# Redesigning a minibinder for a MarR family regulator

The target is a MarR family DNA-binding transcriptional regulator from Alphaproteobacteria.

Target sequence: MSILSPQNSIPDALPGPPFFGALLRVVWQHVRDRMLQAIHEAGFADFQEAHFAVFSFPLPDGMRPSELARQKRMSRQAVNYLLSQLEDLGYVERRAADGSDRRLVYLTPRGHEVVAAIFGCLRQLHEQWSKEVGKERFDDFVDVLKQLSTKAQEPTNR

Starting binder sequence: DEARLARRARRFIRRFLERLKARGIKASRDELFDFLANLFSFYAKSARRRRLYDDVIRSVLSE

Computed backbone of the complex, before any changes:
């Protein structure tokens, strides 16, 4: 189903004048829905949407739960709850850092399968939207997203 | 230390590529770099850390 086909989804009420923020939310929600569907179709039916809060794009160098809570602006309790669920389901594991009592969160092989399913989904969406919008226009759109995401990750001077 | 981070990043990327191959997913070097670089940028703590991850990604993809 294409997000660029209004016949597939015509909302009864749109946000006021179309703002890029509301458009981004609609597009992102569609991408999230497609990723979750792809994860489930790959055999990971117990993966839940809430798990994206702490699972999305886990680091290869391990992550302290406290650092994850800070980066996600979540309570440590909420992060630990979701990480415990992911650990019980076999997507992540906690291991002691060498020479330390602290434990880091890593992906298991099952967690890596979820990342692969996400990649496949995003690649399919990219190809689909590139065809629907036009390759040159979609490439320009992606370049703008890269520029904006880079700026959004810069520290602010305030 | 950076050597440990590079080894772990390399292992992650190789496992990811193995899973793509197992699923029959073919992707260009540019697609793979864009995905992996964006993935690691959420967790890089500094510009130095981002450059480290970018270098590791390029290295593994050129193997």

All structures and effects on binding described here are computed predictions, not measurements.

## Round 1

Problem: Binder L20 in helix 1 rests against target A116 and F119, and binder L32 in helix 2 also meets F119. Is this binder improved by L20F+L32F?

Solution: It appears not; predicted binding worsens sharply, and the starting design remains the current lead. No reliable bound arrangement emerges. Two added rings may overcrowd the space around target F119.

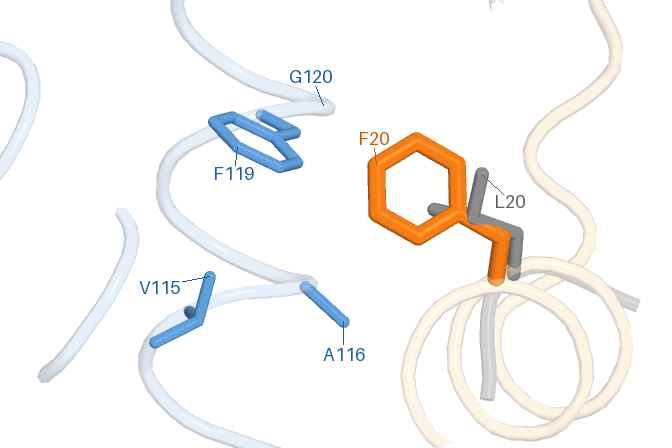
L20F beside target A116 and F119, with the old side chain gray, the new one orange and target residues blue. Here and below, any dashes link polar atoms that lie close in one sampled model; a bond that most other predictions lack is treated as absent in the text.

## Round 2

Problem: In binder helix 1, R8 hydrogen-bonds to target Y106, while R19 touches target H112 and forms a salt bridge with E113. Is R8N+R19A likely to hurt the interaction?

Solution: No, it is predicted to help greatly, and this becomes the current lead. Binder N8 and F12 now contact target D61, while A19 keeps its predecessor's neighbours without the salt bridge. Shorter side chains may let the helix settle closer, though neither change can be credited alone.

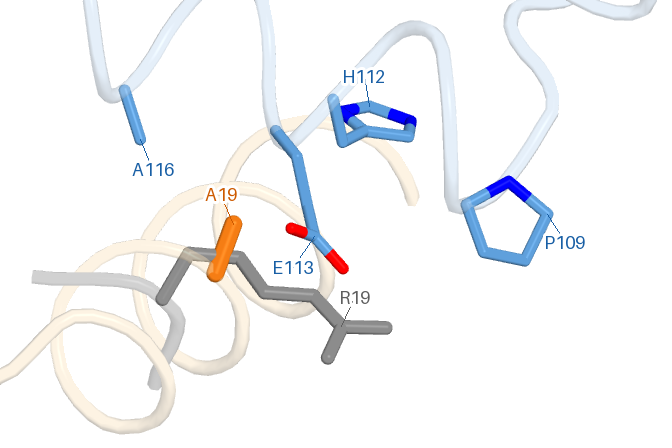
R19A beside target H112 and E113.

## Round 3

Problem: In the binder's loop, I25 lies against target A116 and F119, and A27 also touches F119. Is I25P+A27S predicted to strengthen or weaken binding?

Solution: It is predicted to weaken it greatly, so the pair is dropped. Binder S27 adds a hydrogen bond to target R123, but P25 makes no lasting contact. Proline may both uncover the nonpolar patch and bend the loop.

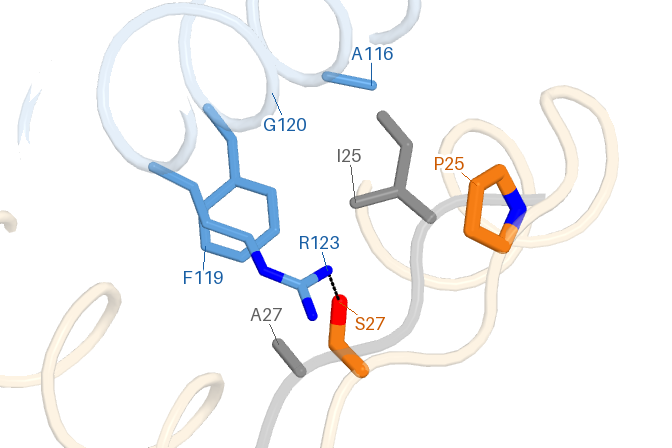
I25P+A27S beside target A116, F119 and R123.

## Round 4

Problem: Binder R4 in helix 1 only grazes target G62 and L104, whereas F35 in helix 2 presses against target V115 and F119. What's the verdict on R4I+F35L?

Solution: Unfavourable, with much weaker predicted binding; the current lead stands. Binder I4 merely brushes target D98, L35 no longer reaches target V115, and L32 loses target F119. Leucine probably fills this hydrophobic site less fully than a ring.

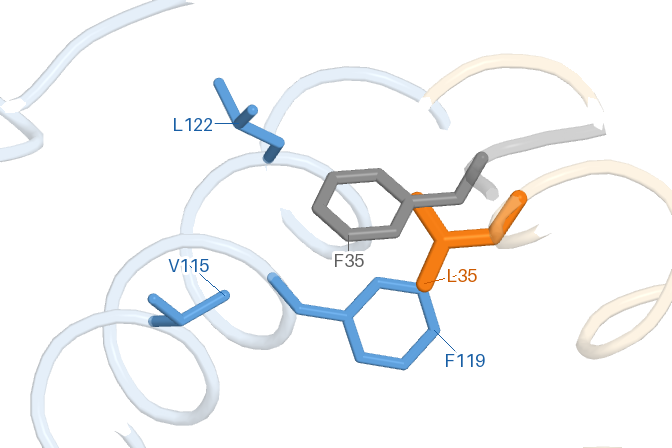
F35L beside target V115, F119 and L122.

## Round 5

Problem: Binder I25 covers target A116 and F119, and its loop neighbour K26 makes a backbone hydrogen bond to target R123. How does I25K+K26T alter the way the binder recognises the target?

Solution: Predicted recognition worsens greatly, and neither change is kept. Binder T26 preserves the backbone bond, but K25 finds no stable partner. A charged side chain is likely a poor substitute on this nonpolar surface.

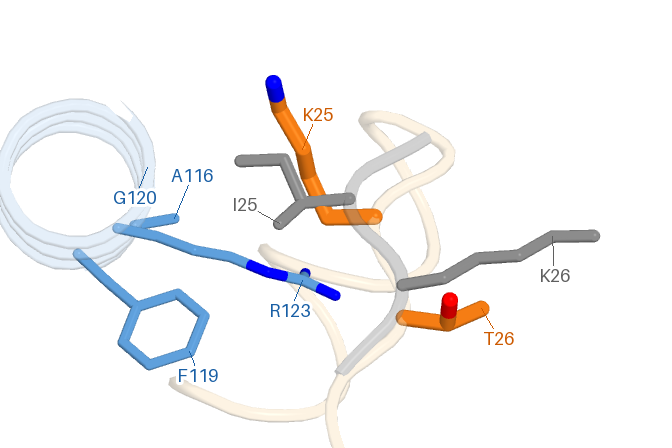
I25K+K26T beside target A116, F119 and R123.

## Round 6

Problem: Binder A22 in helix 1 has no consistent contact, while L39 in helix 2 touches target P58. Does A22K+L39G make the association less stable?

Solution: No, the modelled association becomes more stable, and both changes join the current lead. Binder K22 forms a salt bridge with target E113. G39 only skims target F57 and P58, while binder F12 gains contact with P58. The new charge pair, the room freed by glycine, or both may be responsible.

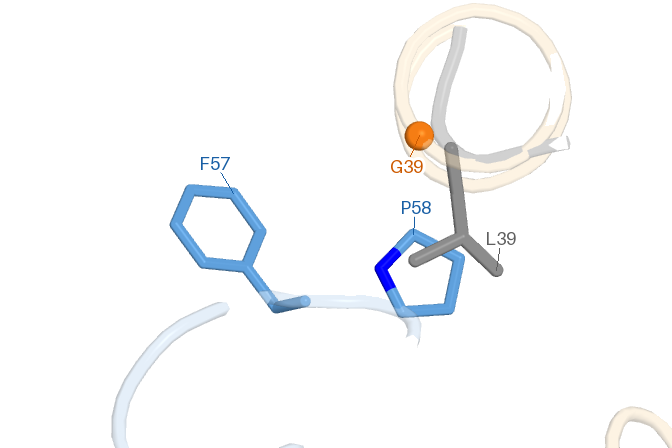
L39G beside target F57 and P58.

## Round 7

Problem: Binder F12 in helix 1 nestles among target P58, L59, D61, L107 and H112. The binder loop's I25 meets target A116 and F119. Is this binder improved by F12H+I25E?

Solution: It appears not; predicted binding falls steeply, so the current lead stays. Binder H12 hydrogen-bonds to target H112 but otherwise keeps only D61. E25 trades its nonpolar contacts for a salt bridge with target R123. The polar links apparently cannot repay the lost hydrophobic burial.

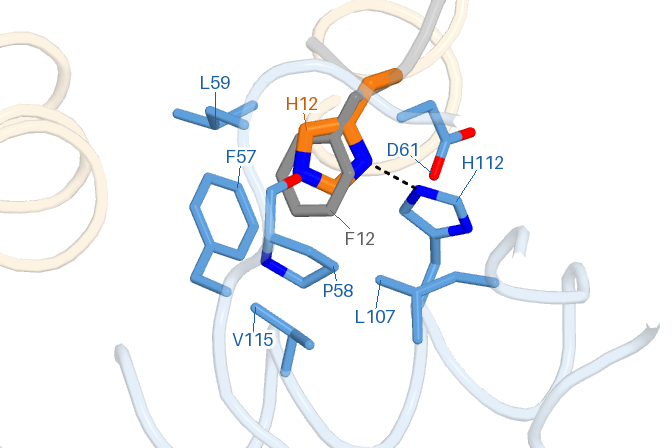
F12H among target P58, L59, D61, L107 and H112.

## Round 8

Problem: Binder A27 in the loop touches target F119, and E31 in helix 2 forms a salt bridge with target R123. Is A27S+E31A likely to hurt the interaction?

Solution: No, the predicted interaction stays about the same, and the current lead is retained. Binder S27 contacts target F119 and R123, while A31 hardly reaches F119. The salt bridge may be dispensable, or serine may offset its loss. This also points toward I25P as the trouble in round 3.

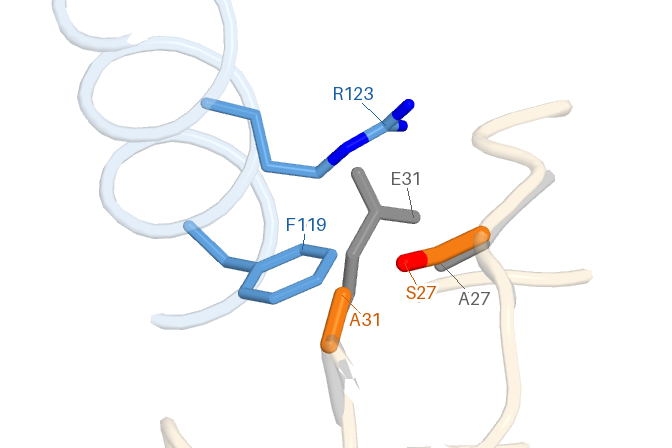
A27S+E31A beside target F119 and R123.

## Round 9

Problem: Binder F16 in helix 1 sits on target V115 and F119. Y43 in helix 2 hydrogen-bonds to target S56 and touches P60, M63 and Q71. Is F16Y+Y43F predicted to strengthen or weaken binding?

Solution: It is predicted to weaken it severely, and the pair is discarded. Both rings keep their nonpolar contacts, but F43 cannot make the hydrogen bond, and binder F35 loses target V115. Removing a paired hydroxyl, or adding one in hydrophobic surroundings, could explain the cost.

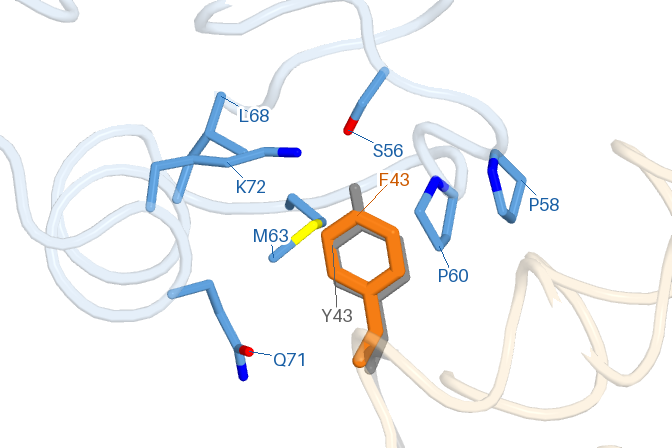
Y43F beside target S56, P60, M63 and Q71.

## Round 10

Problem: In binder helix 2, L36 grazes target P58, while Y43 engages target S56, P60, M63 and Q71. What's the verdict on L36I+Y43T?

Solution: Unfavourable, with weaker predicted binding, so the current lead holds. Binder I36 has no lasting contact, and T43 retains only target M63. Threonine has a hydroxyl too, but probably lacks the reach and broad face of tyrosine.

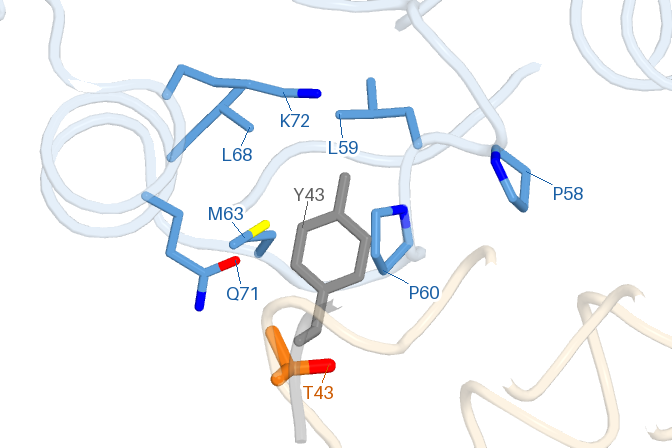
Y43T beside target P60, M63 and Q71.

## Round 11

Problem: Binder L32 and F35 in helix 2 both touch target F119, with F35 also reaching target F57 and V115. How does L32Q+F35M alter recognition of the target?

Solution: Predicted recognition worsens, and both changes are left behind. Binder Q32 loses steady contact, and M35 gives up target V115, as leucine did. This patch seems to prefer nonpolar bulk to a polar amide or a slender, flexible chain.

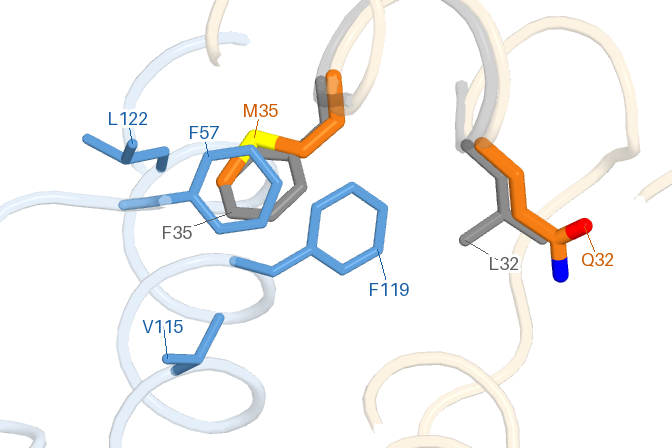
L32Q+F35M beside target F57, V115 and F119.

## Round 12

Problem: Binder K22 in helix 1 forms a salt bridge with target E113, and A27 in the loop meets target F119. Does K22F+A27V make the association less stable?

Solution: Yes, it is predicted to be less stable, leaving the current lead in place. Binder F22 touches target E113 without pairing its charge. V27 adds contact with target R123, but binder L32 loses target F119. The missing salt bridge or crowding by valine may be to blame.

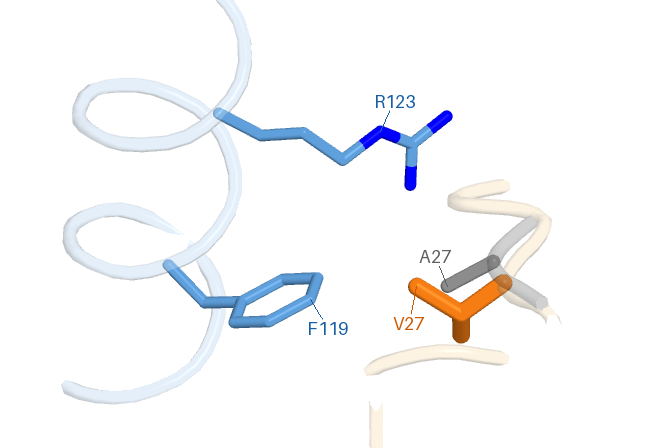
A27V beside target F119 and R123.

## Round 13

Problem: Binder A27 in the loop touches target F119, while F42 in helix 2 leans on target Q71. Is this binder improved by A27G+F42E?

Solution: It appears so; predicted binding improves, making this the current lead. Binder E42 makes a backbone hydrogen bond to target Q71 and a salt bridge with K72. G27 makes little contact, but binder F35 now also reaches target I118 and L122. Charge pairing and a more accommodating loop may each contribute.

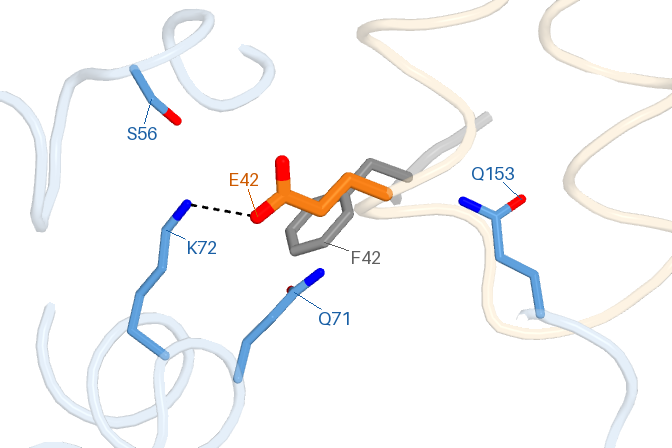
F42E beside target Q71 and K72.

## Round 14

Problem: Binder A19 in helix 1 lies against target H112 and E113, and L32 in helix 2 against target F119. Is A19R+L32Q likely to hurt the interaction?

Solution: Yes, it is predicted to hurt badly, and the pair is rejected. Binder R19 regains its salt bridge with target E113, and Q32 still touches target F119. However, binder K22 and R23 lie less snugly against E113, and N8 leaves target D61. Arginine may crowd its neighbours, although L32Q also featured in an earlier setback.

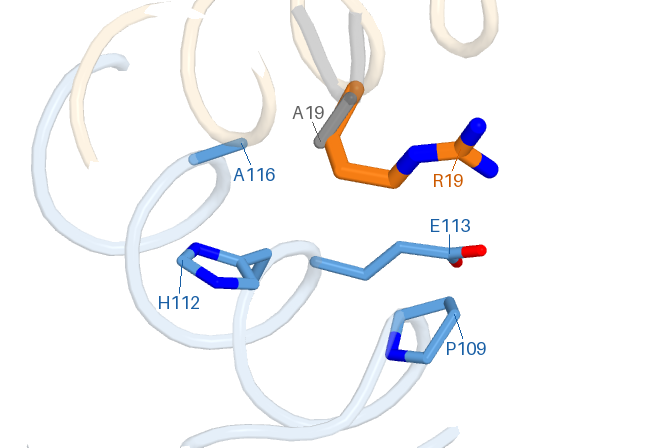
A19R beside target H112 and E113.

## Round 15

Problem: Binder R23 in helix 1 hydrogen-bonds to the backbone of target A42, touches target F44 and forms a salt bridge with E113. Binder F40 in helix 2 covers target P60. Is R23F+F40K predicted to strengthen or weaken binding?

Solution: It is predicted to weaken it greatly, so the current lead remains. Binder F23 touches target F44, E113 and A116 but makes neither polar link. K40 leaves target P60, and binder E42 loses its salt bridge with target K72. Each new side chain plausibly brings unsuitable chemistry to its site.

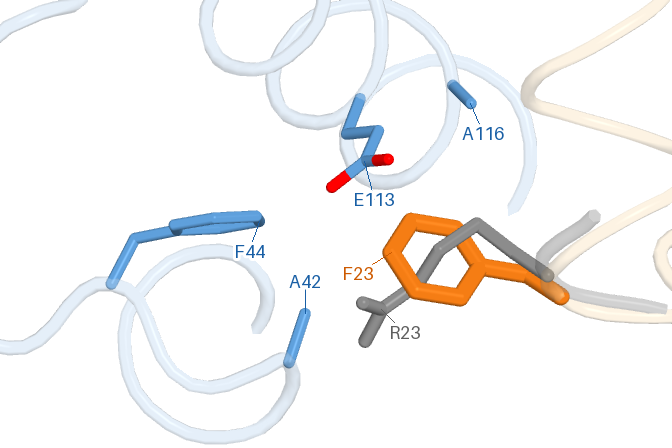
R23F beside target A42, F44, E113 and A116.

## Round 16

Problem: In binder helix 2, F35 fits among target F57, V115, I118, F119 and L122, while E42 engages target Q71 and K72. What's the verdict on F35R+E42K?

Solution: Unfavourable, with weaker predicted binding, and neither change is adopted. Binder R35 keeps only target F119. K42 hydrogen-bonds to the backbone of target F57 but cannot pair with K72. Charge in the hydrophobic site and the lost salt bridge are both likely costs.

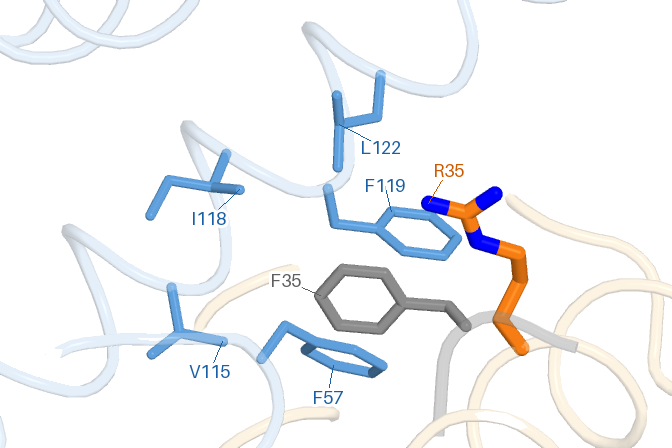
F35R among target F57, V115, I118, F119 and L122.

## The resulting design

The best design comes from round 13 and carries R8N+R19A+A22K+A27G+L39G+F42E. Its predicted binding is far better than that of the starting binder.

Final sequence: DEARLARNARRFIRRFLEALKKRGIKGSRDELFDFLANGFSEYAKSARRRRLYDDVIRSVLSE

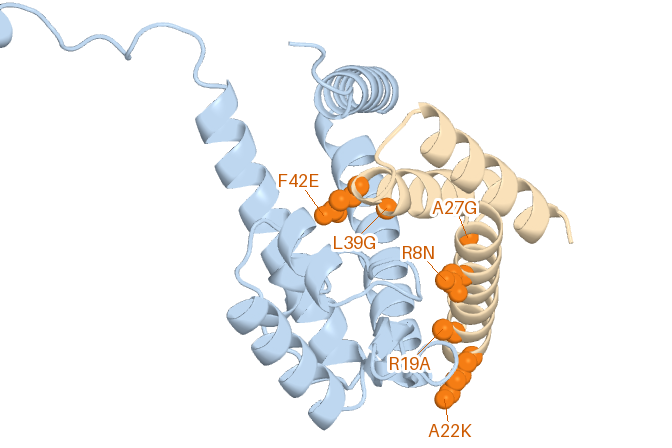
The final complex, with the target pale blue, the binder pale orange and side chains that differ from the start as orange spheres.

## What this target wants

The predictions favor a hydrophobic core over target V115, A116 and F119, supplied by binder F16, L20, I25, L32 and F35, with F12 reaching target P58 and L107. The most consistent evidence supports isoleucine at 25 and phenylalanine at 35. Binder F40 and Y43 extend the aromatic coverage to target P60.

Around that core, they favor matched charges: binder K22 and R23 toward target E113, and binder E42 toward target K72. Small side chains appear to suit binder positions 19, 27 and 39.

They disfavor charged or polar replacements in the core, extra rings at binder 20 and 32 together, and trading broad nonpolar contact for a hydrogen bond or salt bridge. Because the changes come in pairs, each single-position preference remains an inference.